# A minibinder for a DUF1801 domain-containing protein

The binder covered a patch of strands and adjoining loops on a DUF1801 domain-containing protein from a Nitrososphaerota archaeon. This surface combined aromatic side chains with lysines and glycine-rich turns. Structures and effects on binding were all inferred by computation, and none was observed experimentally.

Target sequence: MDCRGVESVSDPRKDVNQLLKTYDPRVSELAQKLRKLVKKTLPDAVETVKWGNPMYLLDGKNLAWIVGYSDHADLGFFVGAKLDSKLLEGTGKGIRHIKVRNEDDIKEAEFVRLLKEAAKLV

Starting binder sequence: PILSEEEQYDLMEFAQLLLDGGEDVSREQIQKVYNMAMEARYAGNTDEDYEQIIAYAEYRLKQ

Predicted starting complex, target first:
Amino acid sequence: MDCRGVESVSDPRKDVNQLLKTYDPRVSELAQKLRKLVKKTLPDAVETVKWGNPMYLLDGKNLAWIVGYSDHADLGFFVGAKLDSKLLEGTGKGIRHIKVRNEDDIKEAEFVRLLKEAAKLV
Amino acid sequence: PILSEEEQYDLMEFAQLLLDGGEDVSREQIQKVYNMAMEARYAGNTDEDYEQIIAYAEYRLKQ
């Protein structure tokens, strides 16, 4: 049996494609755009699923994550406190995130700059 | 996601502190993340990452 047309027994919480499909369709589309941007900006980063979210690691270190909520997606940065952007929100010791409610919130040049800077700091 | 947005950020922050050596993680922080991971397990989440957190927290809380 060719498995390409039939999903194998897998935990959708471990497959980024399947995980994104669990979001509201509009949020899923935003999350996919963020995912494509991260993968294009940091082709050496490993994409996986950790704690129910798409997670990006560089050299085994946590770099960024994506999470979808009812009306927005977040692009999170583990070293966010060391980054400089008015788009960053959060009060944690190191983590910060950018809230994306629509395509206009995807400030591609700024996100690319932040991702590359974060990659140097991890 | 099973966890609230705030809980997700707390879990992510805690996990990073542990990966950075874990020496400054208080018992209160360990208990908080343990409780959150147990909630995920109870809700049916059998994610290996949550199980690893649970095992680590149980070890630390016995000390």

In the starting model, the binder's helix 1 ran from target Y69, across W65 and F78, to N62, with the target's G92–I95 loop on one flank and its W51 on the other. Binder helix 3 and the preceding loop met target R13, K14, K50 and W51. Each mutant was made from, and compared with, the best design so far, called the template. Substitutions always refer to the binder.

## Helix 1 near target N62 and W51

L19R with G44V ranked level with the starting design in the prediction. Binder L19 had only grazed target N62, and G44 had only grazed target R13, so there was little to lose. The mutant could not be placed reliably, leaving the contacts of its new side chains unknown.

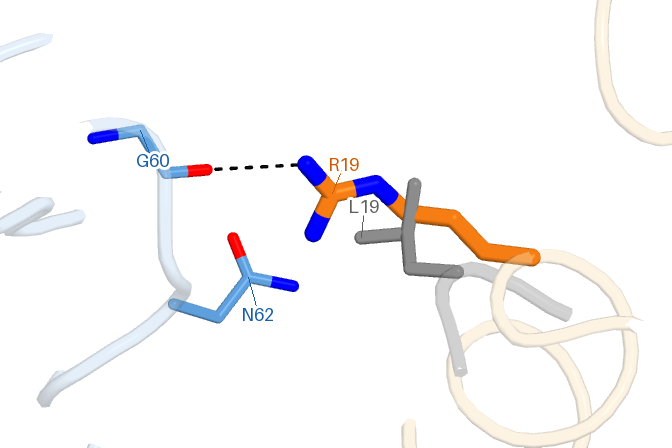
L19R near target G60 and N62, with the old side chain gray, the new one orange and target residues blue. These views use one predicted model apiece and draw its polar contacts as dashes; some don't hold up in repeat predictions, and the text doesn't count them.

A15G with A40L came out ahead in the prediction and became the template. Binder A15 had rested against target W51, whereas neither the glycine nor L40 in helix 2 touched the target consistently. Binder Q16 shifted its packing from target F78 to W51, and Q8 lost its hydrogen bond to target N53. Removing a methyl group may have let the tryptophan settle differently, but the contacts did not clearly explain the gain or assign it to either substitution.

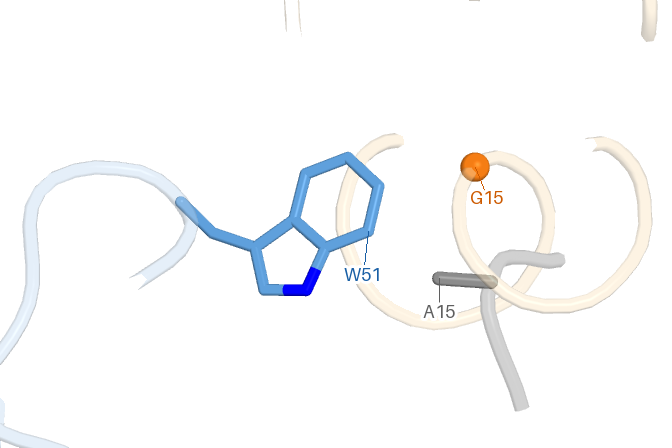
A15G beside target W51.

## Binder position 13 and the target's G92–I95 loop

E13L was predicted to be very damaging. The glutamate had lain against target G92, K93 and I95 and hydrogen-bonded to the backbone of K93 and G94. Leucine cannot make those side-chain bonds and may have fitted the turn poorly, although no dependable pose emerged to show this.

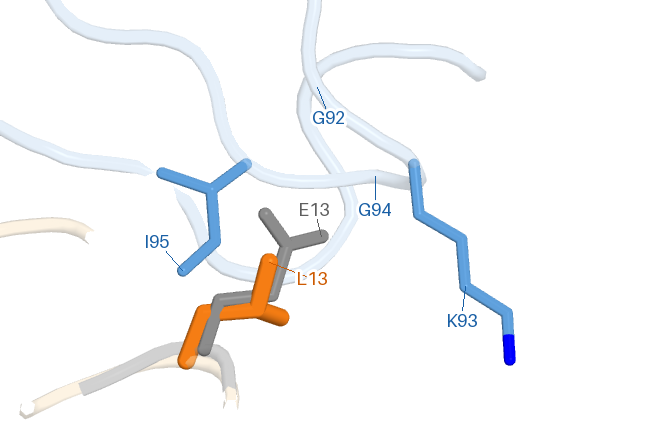
E13L at target G92, K93, G94 and I95.

Combining E13L with Q16R also ranked far lower, with the modelled placement again uncertain. Binder Q16 had hydrogen-bonded to target K50 and N62 and packed against W51. Arginine would bring a positive charge near that lysine, but E13L alone could account for the decline.

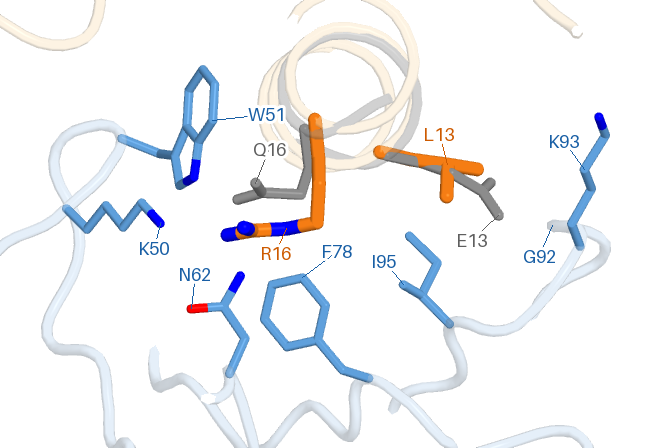
E13L and Q16R overlaid on the template's pose, with target K50, W51, N62, F78, G92, K93 and I95.

E13K with A43P fell behind in the prediction and had no trustworthy pose. Lysine replaced a hydrogen-bond acceptor with a positive group beside target K93. Binder A43 had made no lasting target contact, but proline could have disturbed helix 2, so either substitution might have been responsible.

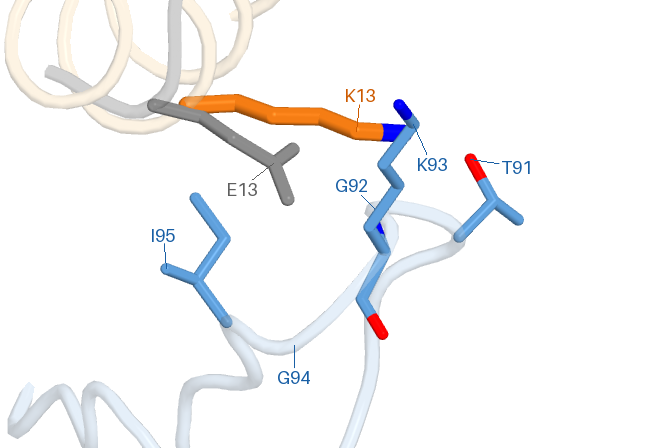
E13K overlaid on the template's pose, beside the target loop from T91 to I95.

E13V with Y50V was predicted to be tolerated, though it did not replace the template. Binder V13 still packed on target G92 and I95, and V50 on target W51, but the hydrogen bonds from both positions to the target backbone disappeared. Binder Y9 gained one to the backbone of target I95. The glutamate's bonds were therefore dispensable in this combination, perhaps because compact valine fitted where longer replacements did not, or because Y50V offset a loss.

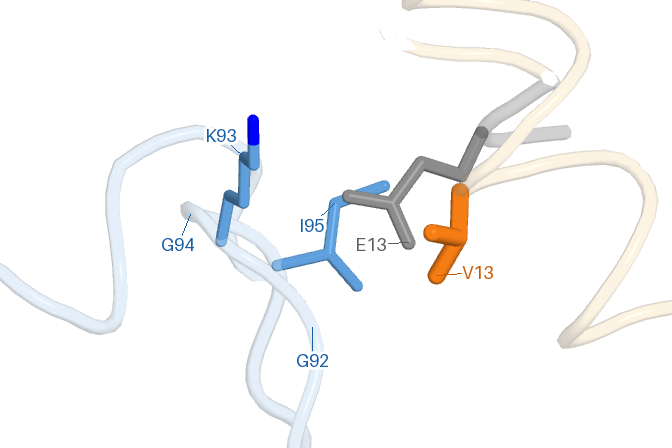
E13V at target G92, K93, G94 and I95.

The pair Y9R and E13M ranked lower in the prediction. Binder Y9 had packed against target W65, I95 and H97 and hydrogen-bonded to D74, while methionine could not reproduce E13's bonds to the target loop. With neighbouring helical turns altered together and the pose unresolved, the cost could not be divided between them.

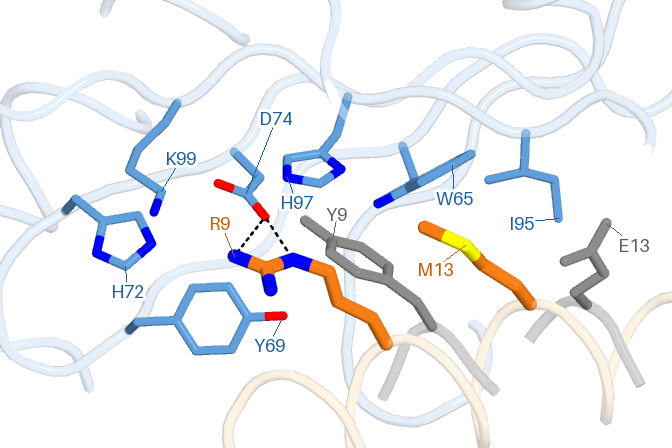
The Y9R and E13M mutant, with target W65, Y69, H72, D74, I95, H97 and K99.

## The binder's N-terminal end and helix 3

E5W with Y50W came out behind in the prediction. Binder E5 had packed on target Y69 and hydrogen-bonded to H72, despite lying near the like-charged D74. Binder Y50 had packed on target W51 and bonded to the backbone of W51 and G52. The larger rings may have crowded either site, but the model gave no firm placement.

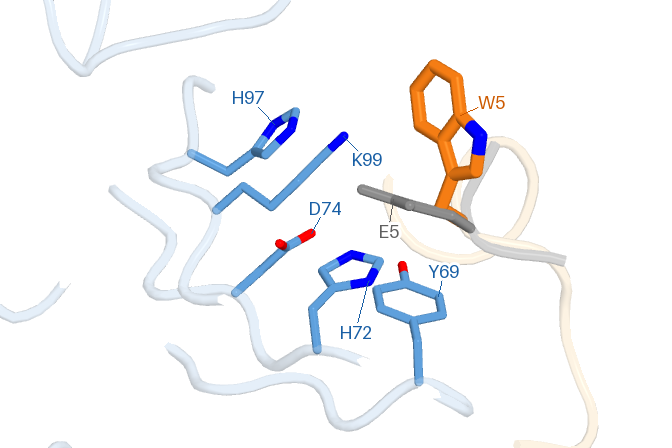
E5W among target Y69, H72, D74, H97 and K99.

S4T with Y50T was predicted to be advantageous, and both substitutions entered the template. Binder position 4 stayed clear of the target, while T50 gave up the tyrosine's hydrogen bonds and only brushed target W51. New contacts appeared elsewhere: binder P1 packed on target Y69, Q8 regained its bond to target N53, and Y9 bonded to target H97. The binder may have reseated slightly, though neither substitution was tested alone.

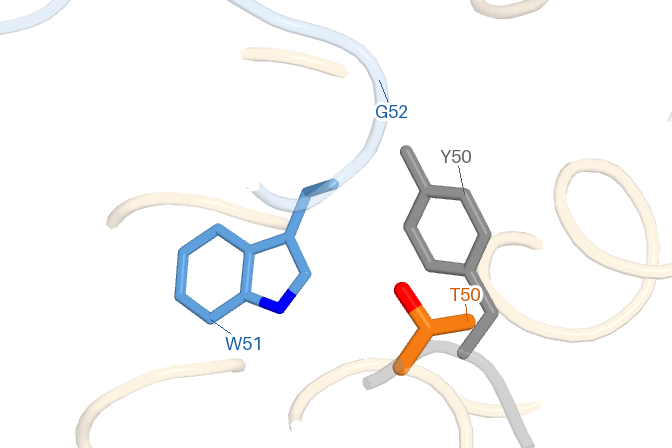
Y50T beside target W51 and G52.

## Along helix 1 and the loop before helix 3

L19E ranked far higher in the prediction and was carried forward. Leucine had made only glancing contact with target W51. Glutamate formed a salt bridge with target K50, hydrogen-bonded to N62 and packed on W51. It probably suited the site because its methylene groups could lie against the ring while its carboxylate reached polar partners. Binder D47 also gained contacts with target V49 and the G52 backbone.

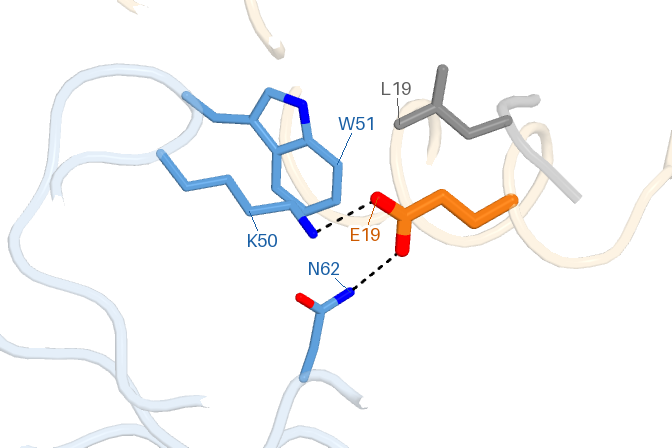
L19E with target K50, W51 and N62.

Q8Y with Y56D made no appreciable difference to the prediction and was not kept. Binder position 8 exchanged a hydrogen bond to target N53 for packing on N53, V67 and Y69, while position 56 remained off the interface. Binder E5 lost a salt bridge to target K99, so added packing may have been balanced by lost polar interactions.

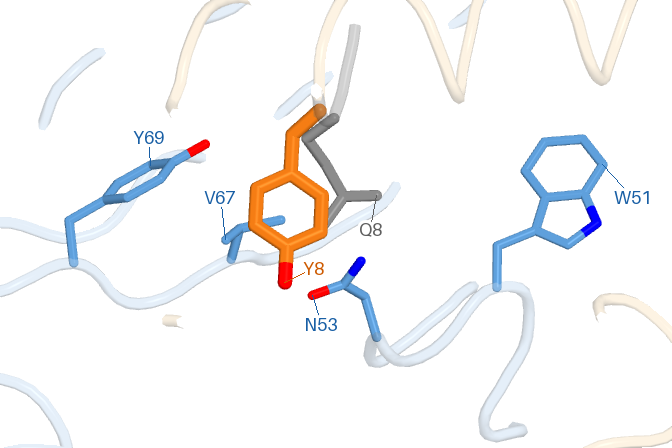
Q8Y near target W51, N53, V67 and Y69.

Introducing D47P put the design far behind in the prediction. The aspartate, in the binder loop before helix 3, had packed on target V49 and K50 and hydrogen-bonded to the backbone of W51 and G52. Proline packed on target K14 instead. It offers no side-chain acceptor and restricts the backbone, so it probably removed an anchor and may also have reshaped the loop.

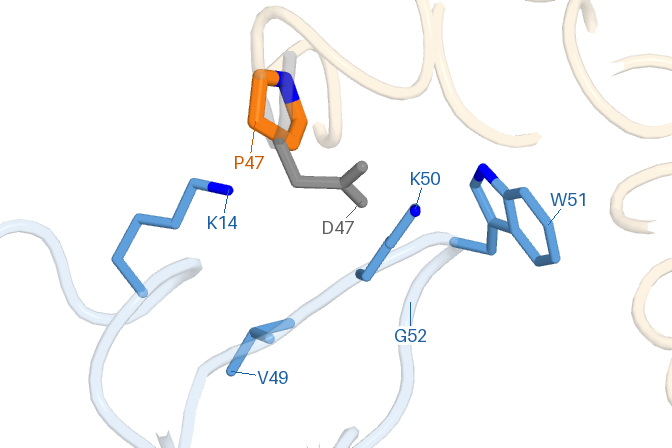
D47P with target K14, V49, K50, W51 and G52.

Y9L was predicted to be tolerated, and the template stayed unchanged. The tyrosine had by now packed on target W65, G90, G92, I95 and H97, with hydrogen bonds to H97 and the E89 backbone. Leucine kept only the packing on W65 and I95, suggesting that the tyrosine's wider network added little net benefit.

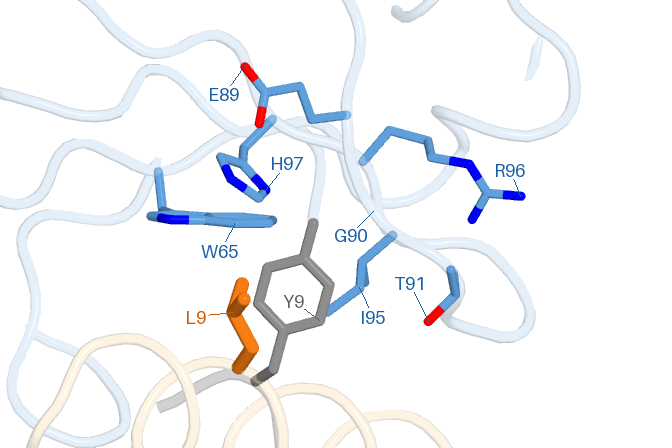
Y9L with target W65, I95, H97 and nearby loop residues.

Q16S with E39K ranked alongside the template in the prediction and was not adopted. Like the glutamine, binder S16 hydrogen-bonded to target N62 and packed on F78, so a shorter polar side chain appeared sufficient. The charge reversal at binder position 39, in helix 2, lay away from the target.

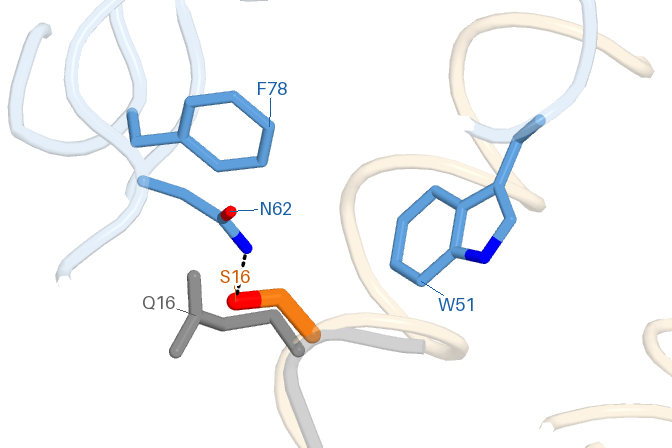
Q16S near target W51, N62 and F78.

## The target's V49–G52 segment

D47N was predicted to be damaging. Asparagine hydrogen-bonded to the backbone of target V49, but lost the aspartate's packing and its bonds to the W51 and G52 backbone. Because the two side chains are nearly the same size, this pointed to the carboxylate itself, which can accept bonds from successive backbone NH groups. Asparagine's remaining polarity may explain why it cost less than proline.

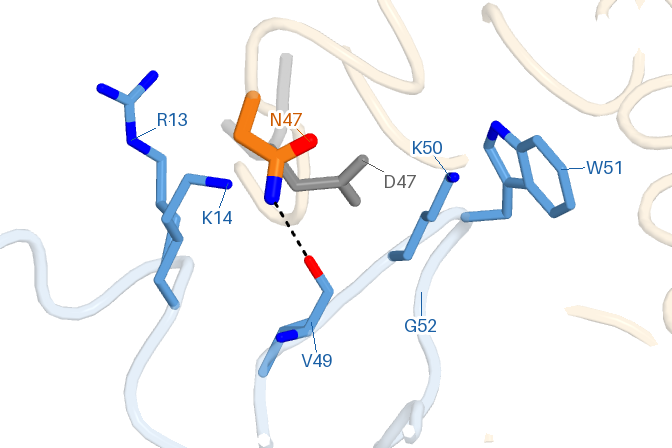
D47N with target R13, K14 and V49 through G52.

With E19Y, the prediction ranked the design far lower. The glutamate's salt bridge to target K50, hydrogen bond to N62 and packing on W51 all disappeared, and tyrosine found no stable contact. Together with L19E, this suggested that the site rewarded a well-placed negative charge more than hydrophobic bulk.

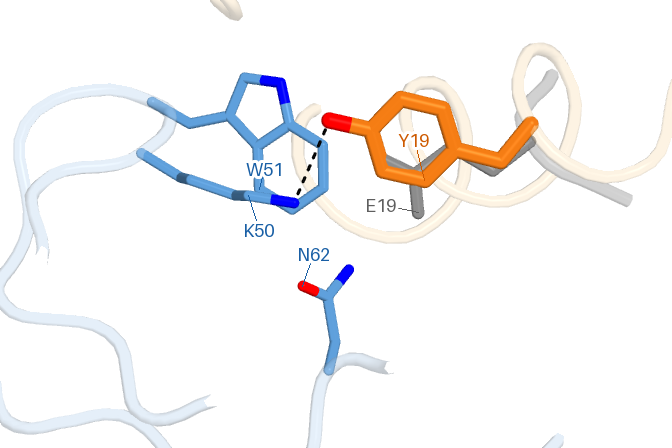
E19Y near target K50, W51 and N62.

## The target's Y69–H97 side

L3M with E5W came out far behind in the prediction. Binder position 3 lost only a faint contact with target Y69. Binder W5 still packed on that tyrosine but gave up the hydrogen bond to target H72 and the salt bridge to K99. Those interactions probably outweighed any relief from removing a negative charge near target D74. Both mutants containing E5W fell behind, although each carried another substitution.

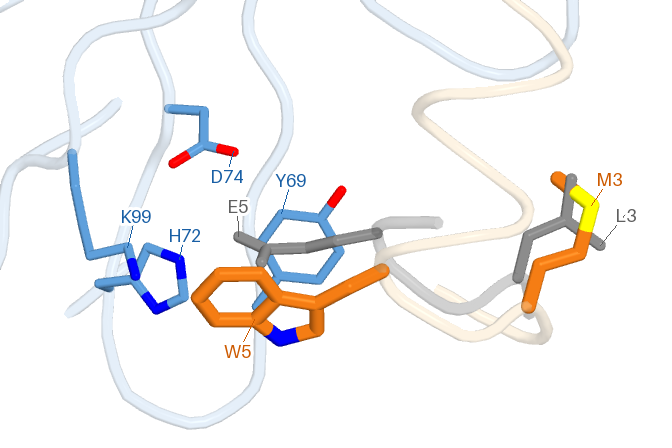
The L3M and E5W mutant, with target Y69, H72, D74 and K99.

Y9Q was predicted to be neutral and was not retained. Glutamine kept the packing on target W65, I95 and H97 and a hydrogen bond to H97, while losing the tyrosine's contacts with target E89, G90 and G92. As with leucine, covering W65 and I95 seemed enough, with no need for an aromatic ring.

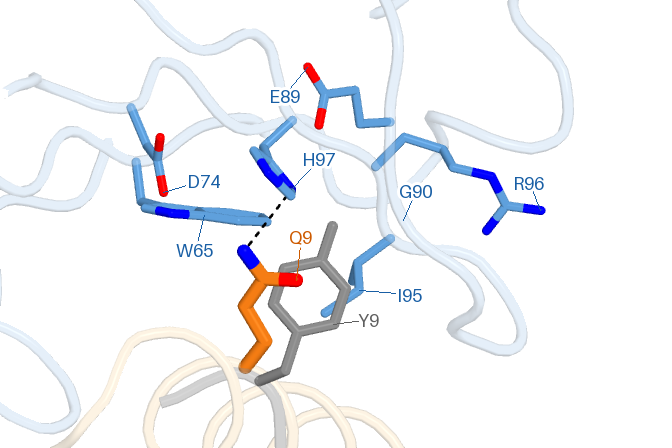
Y9Q with target W65, D74, I95, H97 and nearby loop residues.

## The complex as a whole

The best design was the template established by L19E, carrying S4T, A15G, L19E, A40L and Y50T. It ranked far higher than the starting design in the prediction, and its interface was modelled with confidence.

Final binder sequence: PILTEEEQYDLMEFGQLLEDGGEDVSREQIQKVYNMAMELRYAGNTDEDTEQIIAYAEYRLKQ

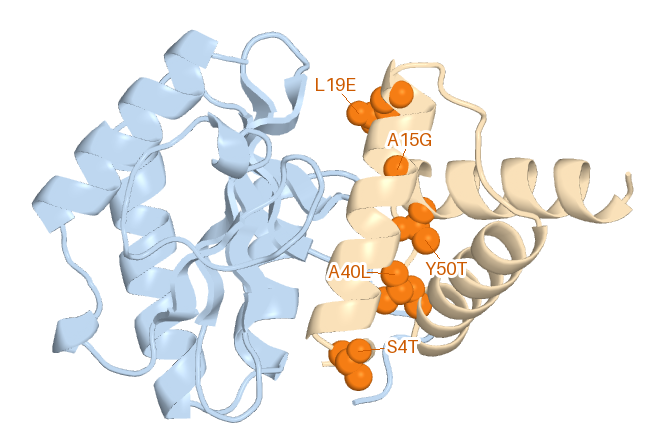
The whole final complex, with the target pale blue, the binder pale orange and side chains that differ from the start as orange spheres.

## What the predictions favored against this target

The clearest preference was for carboxylates around the target's V49–G52 segment: binder E19 reaching target K50 and N62, and binder D47 meeting the target's W51–G52 backbone. Binder D49 added another salt bridge to K50. Binder L11, M12 and I53 supplied hydrophobic packing on target W51, with M12 also covering W65 and F78, but these positions and D49 were never varied.

Along helix 1, the predictions supported glutamate at position 5, near target H72 and K99, and at position 13, against the target's glycine-rich loop, where valine was also tolerated alongside Y50V. Position 9 accepted tyrosine, leucine or glutamine over target W65 and I95, and position 16 accepted glutamine or serine facing target N62. Small residues at 15 and 50 were present in improved mutants, though only with accompanying substitutions.

The predictions argued against leucine at binder position 13, tyrosine at 19, and proline or asparagine at 47. Less certainly, since they came only in pairs, they also disfavored tryptophan at 5 and lysine or methionine at 13.